Substitutions in a minibinder against the lactose phosphotransferase system repressor

The target was the Streptomyces lactose phosphotransferase system repressor, or one domain of it: MKAEERQHRILALARLSGRVEVSSLAADFRVAPETIRRDLNDLARGGLVRRNHGGAYPVESAGFETSLAQRETHHVEAKRRIAAATVRLLGEAETVFIDEGYTHRLIAEMLPADRNLTVVTASLPTAAAVAEASGATVLLLGGKVRGRTLATVGSWTSQMLSSFVIDLAILGANGISREAGLTTPDPVVADVKAQAIRSSHRRVLLGIHTKFGAQSFCRFAKIGDFETIITDTGLSAAEAHRYSLHGPDVIRV

The starting design was a 66-residue minibinder: HMTKKEEVIAQLIDVLDKRMKLFLHVMEEQGGRMTPEQRAEFDRYSAEIMRLVRKLVRVVEEEAAQ

Folding the sequences together gives this model.
Amino acid sequence: MKAEERQHRILALARLSGRVEVSSLAADFRVAPETIRRDLNDLARGGLVRRNHGGAYPVESAGFETSLAQRETHHVEAKRRIAAATVRLLGEAETVFIDEGYTHRLIAEMLPADRNLTVVTASLPTAAAVAEASGATVLLLGGKVRGRTLATVGSWTSQMLSSFVIDLAILGANGISREAGLTTPDPVVADVKAQAIRSSHRRVLLGIHTKFGAQSFCRFAKIGDFETIITDTGLSAAEAHRYSLHGPDVIRV
Amino acid sequence: HMTKKEEVIAQLIDVLDKRMKLFLHVMEEQGGRMTPEQRAEFDRYSAEIMRLVRKLVRVVEEEAAQ
Repeated sequence: MKAEERQHRILALARLSGRVEVSSLAADFRVAPETIRRDLNDLARGGLVRRNHGGAYPVESAGFETSLAQRETHHVEAKRRIAAATVRLLGEAETVFIDEGYTHRLIAEMLPADRNLTVVTASLPTAAAVAEASGATVLLLGGKVRGRTLATVGSWTSQMLSSFVIDLAILGANGISREAGLTTPDPVVADVKAQAIRSSHRRVLLGIHTKFGAQSFCRFAKIGDFETIITDTGLSAAEAHRYSLHGPDVIRV
Repeated sequence: HMTKKEEVIAQLIDVLDKRMKLFLHVMEEQGGRMTPEQRAEFDRYSAEIMRLVRKLVRVVEEEAAQ
């Protein structure tokens, strides 16, 4: 079982039961406890669970609140180059969907101040970054509300998004595979990304080279759904060419 | 007692819910056509949402610095 698939199942169990224990997960998945600790640390780094001694529990609104606090430490320079290259592809777009993630937040900070763009996003950090840029109107998509937390953004966000026409959608993925397509671990997130694709005229995919060949649990798109893929030079020219055979222009920065 | 962060999140959830209810009513009962009054209400909610988002970023950043 791949780590992403195991982590998705761990997250689902945590959401269902309210918490998970390292020892129980290690027994259930028949792996060493250290493997589970790494998985829980990865999920916590993604803002999806909170660690305690011996286990973890889910953070309601984790993608919402915790991603505001998340610090990016990996491949920062490559992500800045990717963000800058993406902004150059705006063209005449007036309405832009911008996804969650660090590179997308950098794009939001780089948007031209004098363009009067409308930015649609389900990402709080992205919305906040755009709000600091002058001249842009931000539409933060809402989620379903139960109690005092945003438990899900899924069907309500997709329904609101389906009523819009988006000129350009700028998307990321956790896995970019020629065979599996575009994947992400959370079905709620996958549904929003799929809807952004259906609602848009143009689509740009971005991701650092480490995303290529990786695969997560939920597919939301095919390589051919995108006009352009932007990555860093860590992806070889030969691999970039192989992806371009599926339709997109592949830009390495 | 609620923390400052929890208060902002609660307010944000409340406004998001109100805007979504208005949006769904317009889509389901009016064929997607807002009256001028409903458009103004939607825009007020959207502005308040963004005000609360900015506030939440400041609160979270302040807490992270402690």

The site spanned helices, strands and loops of the target. From the binder's first helix, I13 lay against target V145, R148 and L150, while M20, F23 and L24 covered the target helix running from W156 to S163. From the second, I49 and M50 met target strand residues L140 and V138, and V53 rested on target L124 and A128. All structures and effects on binding were computed rather than measured. Each variant was made from the best design at that point, called the working design, and compared with it.

The first substitution was R54Q, in the binder's second helix, and it neither raised nor lowered predicted affinity. Arginine and glutamine both only grazed target A131, suggesting that neither polar side chain contributed much. Binder L24 lost its contact with target Q159, and the starting design was retained.

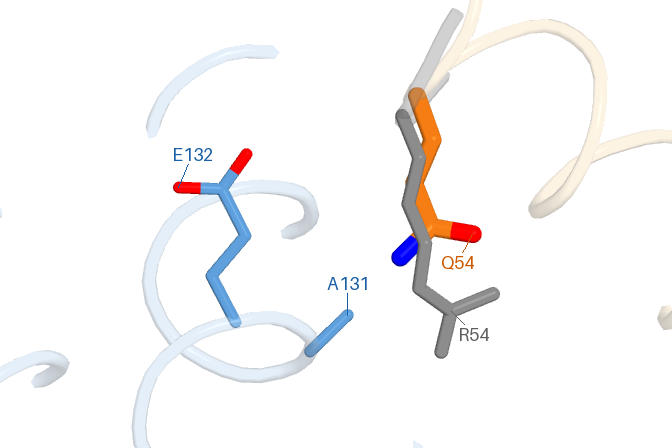
R54Q beside target A131 and E132, with the old side chain in gray, the new one in orange and target residues in blue. In every panel, a dashed line is a polar contact in that particular model; some don't hold up in repeat predictions, and the text doesn't count them.

If A10D were made, binding would probably be untouched. Neither alanine nor aspartate at this first-helix position kept a steady contact with the target. Elsewhere, binder L56 reached target F64, while binder L12 and L24 left target L124 and Q159. The substitution was not kept.

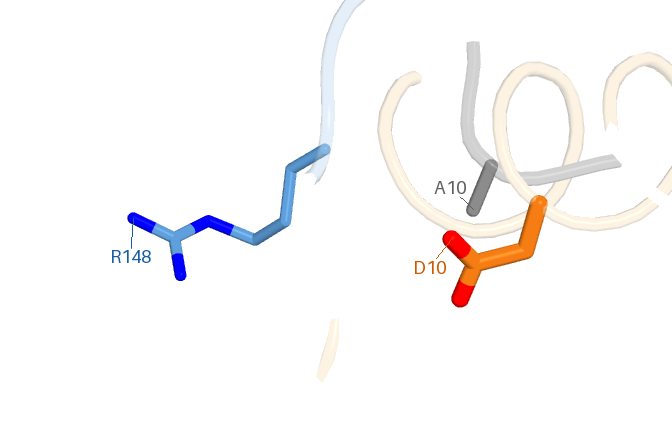
A10D shown with target R148.

Variant V60Y behaved in the prediction as a compromised binder and was set aside. The valine, late in the second helix, had no persistent target contact, yet with tyrosine the binder could not be placed reliably. The ring may have been too bulky, although the contacts did not explain the result.

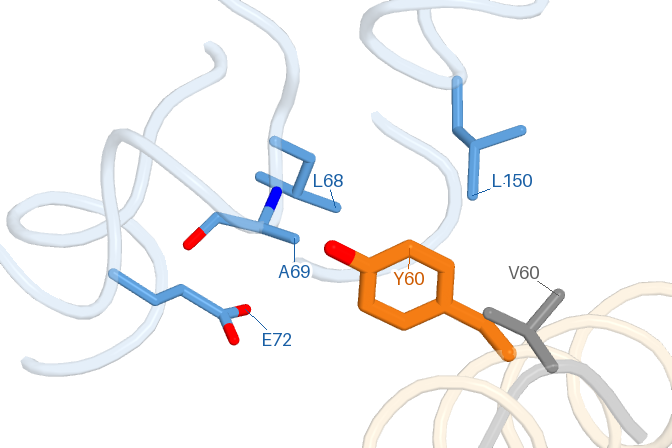
V60Y shown with target L68, A69, E72 and L150.

With R19A, predicted affinity fell below that of the working design. The arginine, in the first helix, had formed a hydrogen bond to the backbone of target L140. Alanine's methyl group cannot supply that bond, and the variant had no well-defined binding position. Arginine stayed.

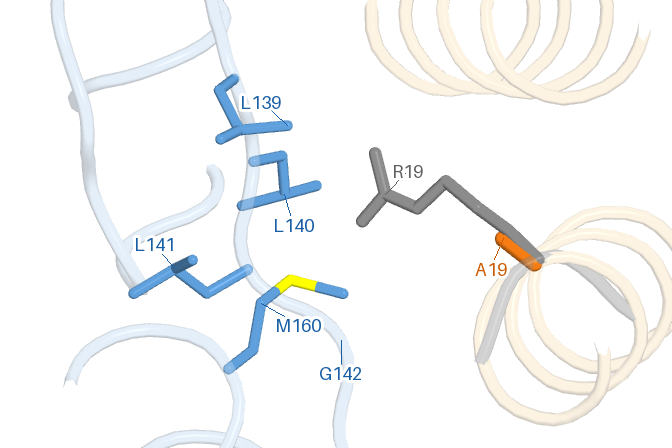
R19A laid onto the earlier design's pose, with target L139, L140, L141, G142 and M160.

If R54F were made, binding would probably be improved. Where arginine had only brushed target A131, phenylalanine packed against A128, A131 and E132 of the target helix. The small alanines plausibly left a shallow nonpolar surface better suited to a flat ring than to arginine or glutamine. The binder also shifted, bringing its K21 onto target W156 and its F23 onto target F164. This variant became the working design.

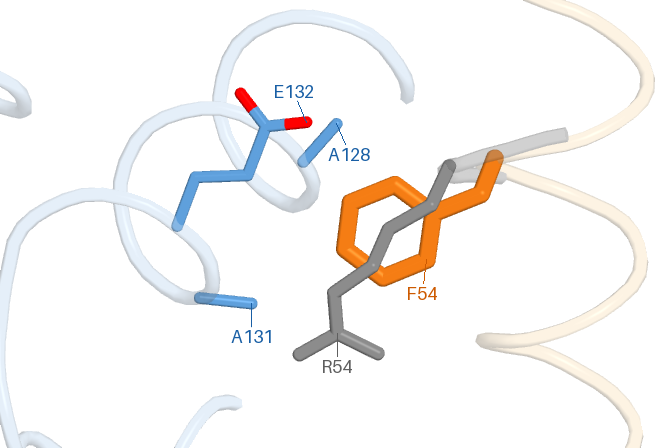
R54F shown with target A128, A131 and E132.

Variant R19K was modelled as a severely compromised binder and was dropped. Lysine preserved the positive charge, but the arrangement in which arginine bonded to the target L140 backbone gave way to an uncertain placement. Together with the alanine result, this suggested that the position depended on the reach and hydrogen-bonding geometry of arginine's guanidinium group.

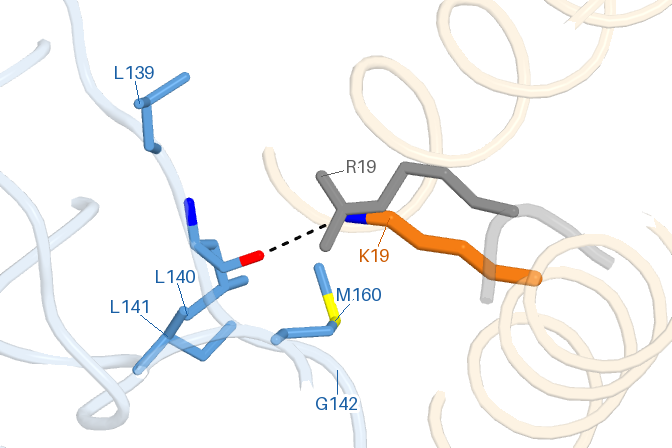
R19K shown with target L139, L140, L141, G142 and M160.

The next substitution, F42R, greatly lowered expected affinity. The phenylalanine, in the second helix, had rested on target L139, whereas the arginine variant could not be positioned with confidence. A charged group was probably a poor partner for that hydrophobic side chain, and phenylalanine was retained.

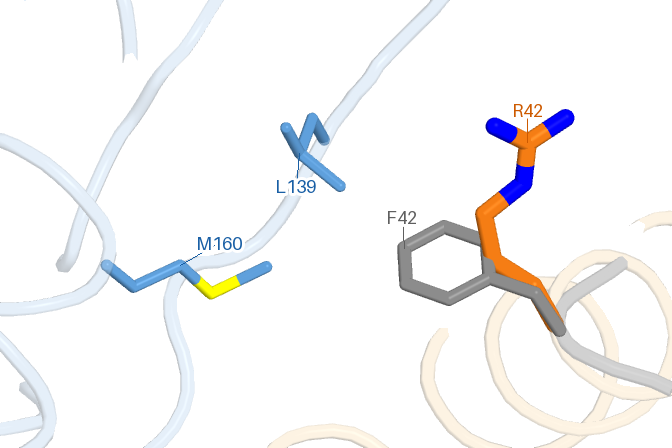
F42R overlaid on the earlier design's pose, with target L139 and M160.

If L56P were introduced, binding would probably be much weaker. The leucine had packed against target L150, and no dependable complex emerged with proline. Proline lacks the backbone amide hydrogen used within a helix, so it may have distorted the second helix as well as removing a nonpolar contact. It was not adopted.

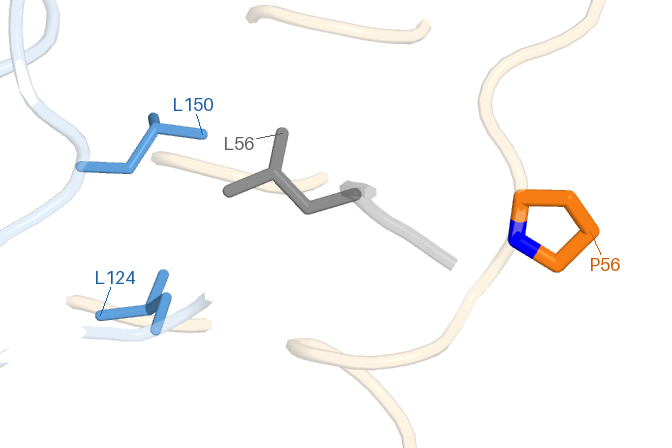
L56P laid onto the earlier design's pose, with target L124 and L150.

Variant F42S behaved computationally as a far poorer binder and was discarded. Its placement on the target was unresolved. Serine is small and polar, and presumably could not replace the ring's packing against target L139.

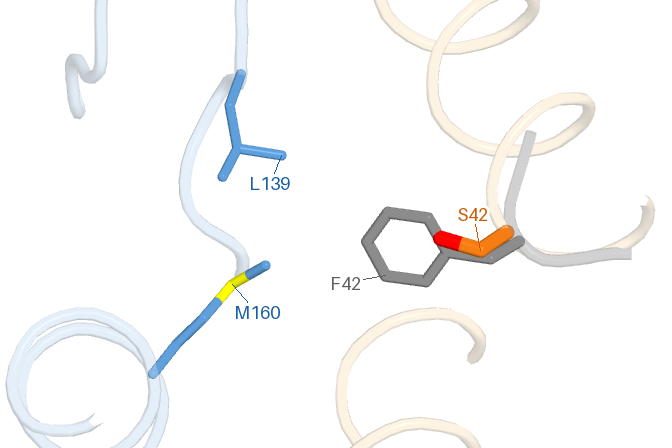
F42S superimposed on the earlier design's pose, with target L139 and M160.

With F42V, predicted affinity dropped sharply, and the working design was unchanged. Valine kept the position hydrophobic, yet no reliable bound arrangement was found. Across the three replacements, it appeared that reaching target L139 required a side chain that was large as well as nonpolar, although valine's weak preference for helices may also have mattered.

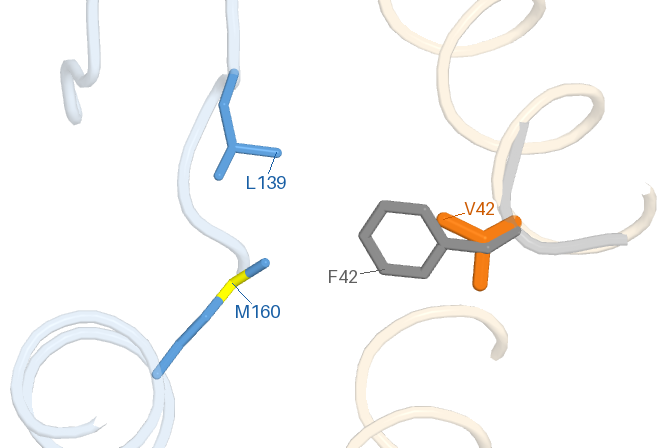
F42V overlaid on the earlier design's pose, with target L139 and M160.

If L16S were made, binding would probably be badly compromised. In the working design, this first-helix leucine only skimmed target L141, G142, G143, V145 and T152, but serine left the binder without a settled position. Such light contacts did not readily explain so large a loss; leucine may have filled space and excluded water over the target loop. Leucine was kept.

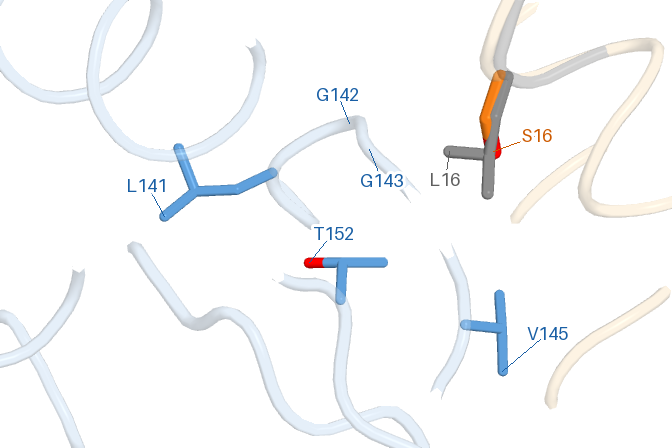
L16S laid onto the earlier design's pose, with target L141, G142, G143, V145 and T152.

Variant V57L was predicted to be a greatly improved binder. Valine had scarcely reached target A128 from the second helix, whereas leucine packed against target P125. Its extra length probably closed a gap, and leucine also suits a helix better. Binder L12 gained a contact with target V145, while binder M20 lost one with target G142. V57L joined R54F in the working design.

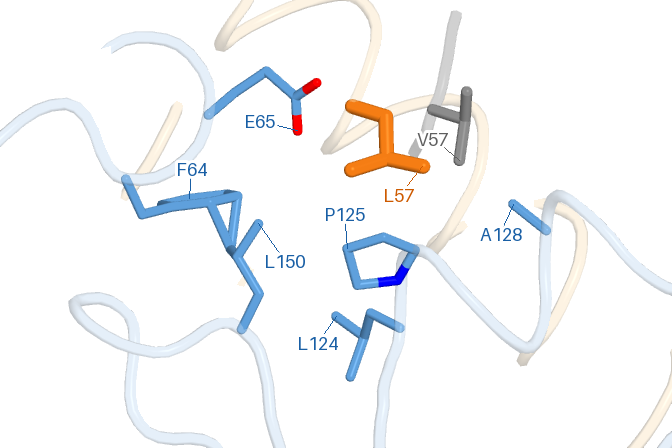
V57L shown with target F64, E65, L124, P125, A128 and L150.

The substitution M20L, in the first helix, lowered computed affinity by a wide margin and was not kept. Leucine touched target W156 and M160 just as methionine had, but binder I13 left target V145 and binder K21 left target W156. The branched side chain may have fitted less easily than flexible methionine, disturbing how the rest of the helix sat.

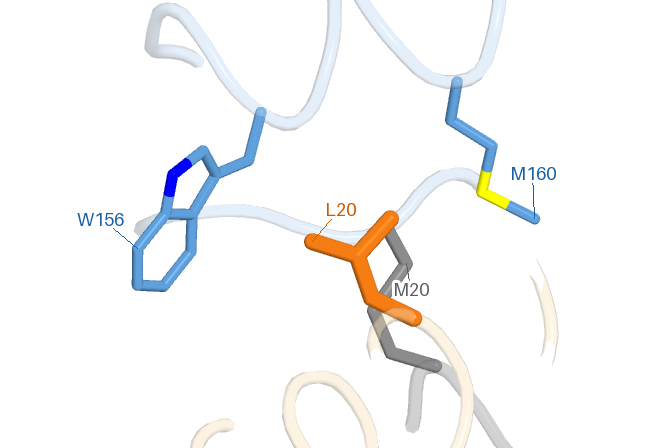
M20L shown with target W156 and M160.

If F54Y were made, binding would probably be far weaker. Tyrosine retained the packing against target A128 and E132 but lost that against A131. Its hydroxyl may have displaced the ring or been costly to bury, which would agree with the preference for phenylalanine over polar arginine and glutamine. Phenylalanine remained.

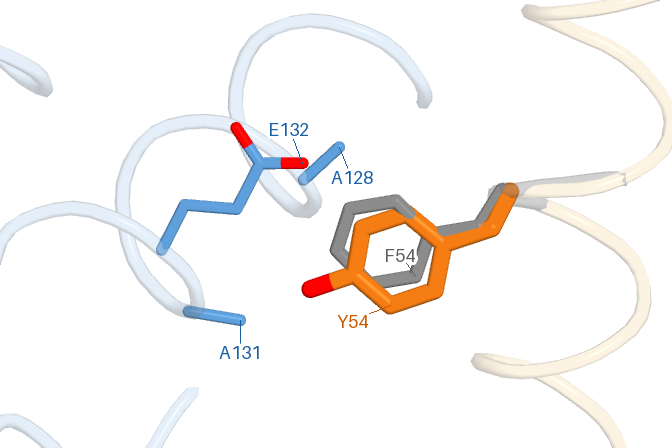
F54Y shown with target A128, A131 and E132.

Variant I13N behaved in the prediction as a much stronger binder. Isoleucine had packed against target V145; asparagine instead hydrogen-bonded to that residue's backbone and lay against target K144. A short amide can satisfy exposed backbone groups on a strand, which a hydrocarbon cannot, and this may have seated the binder more precisely. Binder D17 also gained a salt bridge with target K144, and binder F42 and I49 gained packing against target M160 and L140, respectively. I13N was carried forward.

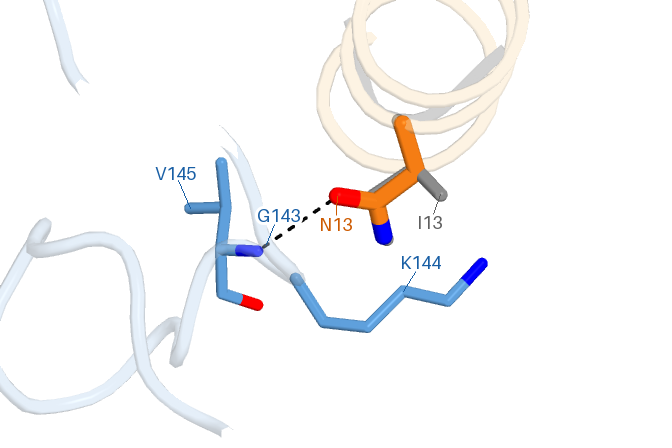
I13N shown with target G143, K144 and V145.

With N13L, expected affinity fell steeply. Leucine packed against target V145, as isoleucine had, but gave up the backbone hydrogen bond and the contact with target K144. Binder K5 also lost its hydrogen bond and packing with target G147, and binder I9 left target V145. This supported the inference that polar bonding mattered more here than hydrophobic bulk, and asparagine stayed.

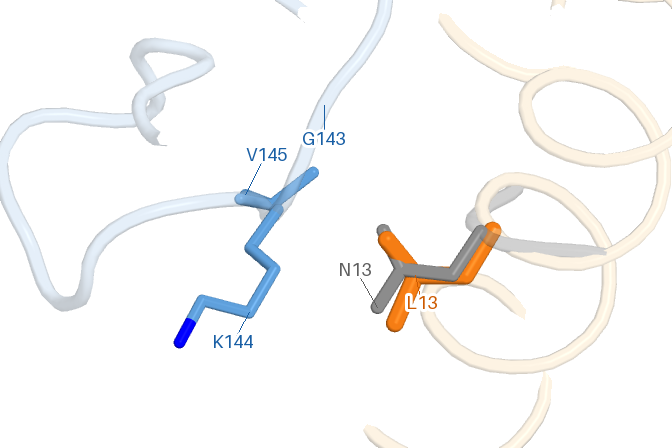
N13L shown with target G143, K144 and V145.

If R19A were made in this later working design, binding would probably be severely compromised. The hydrogen bond to the target L140 backbone disappeared, and alanine made no lasting contact. Binder D17 lost its salt bridge with target K144 and its packing against target W156, and binder M20 left target M160. New contacts from binder L12, M20 and M27 to target L124, G142 and S163, respectively, apparently did not compensate. Arginine was retained.

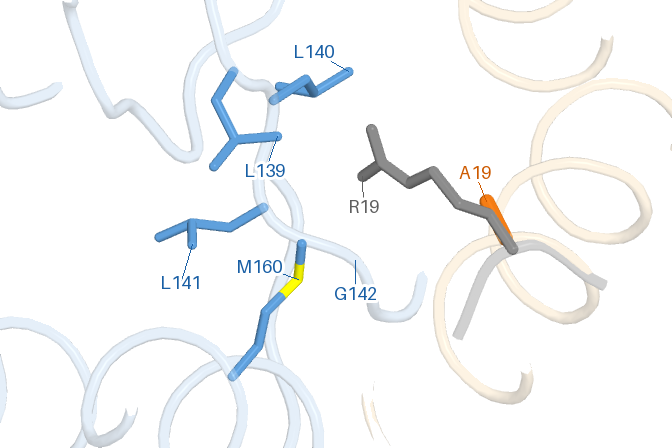
R19A shown with target L139, L140, L141, G142 and M160.

Variant E28Y was modelled as a binder equivalent to the working design. The first-helix glutamate had made only glancing contact with target Q159, and tyrosine formed a hydrogen bond to it. That bond may have been exposed to competing water and so added little. The substitution was not carried forward.

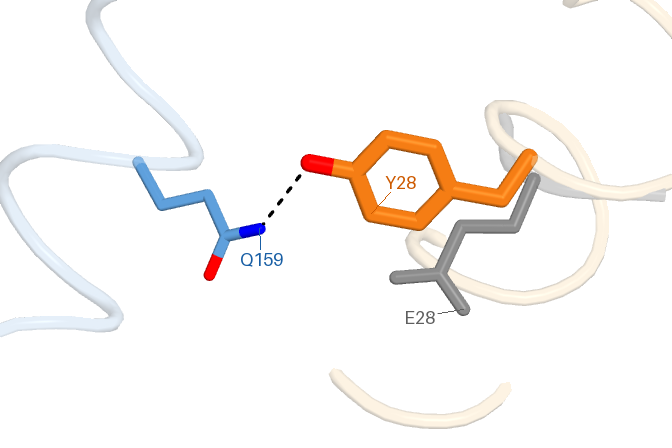
E28Y shown with target Q159.

The best design overall combined I13N, R54F and V57L. It had a confidently modelled interface and was predicted to bind far better than the starting design. Its sequence was: HMTKKEEVIAQLNDVLDKRMKLFLHVMEEQGGRMTPEQRAEFDRYSAEIMRLVFKLLRVVEEEAAQ

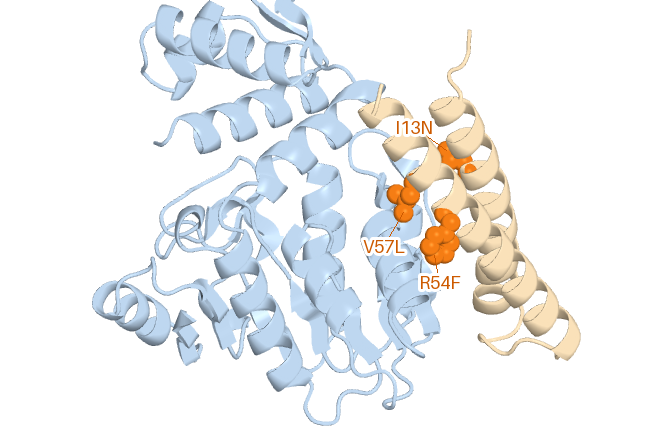
The whole final complex, with the target in pale blue, the binder in pale orange and the I13N, R54F and V57L side chains as orange spheres.

The predictions favored a binder whose first helix offered polar groups to the target's backbone: arginine at position 19 for target L140 and asparagine at 13 for target V145, accompanied by a salt bridge from binder D17 to target K144. Around these, they favored closely fitted nonpolar side chains. These were leucine at binder position 16 near the target's L141 to G143 loop, methionine at 20 against target W156 and M160, phenylalanine at 42 against target L139 and M160, phenylalanine at 54 across target A128, A131 and E132, and leucines at 56 and 57 against target L150 and P125.

The predictions disfavored lysine or alanine at binder position 19, branched hydrocarbons at 13, serine at 16, smaller or charged residues at 42, proline at 56 and tyrosine at 60. Even the conservative substitutions M20L and F54Y carried large predicted costs, whereas those tried at binder positions 10 and 28 made little difference.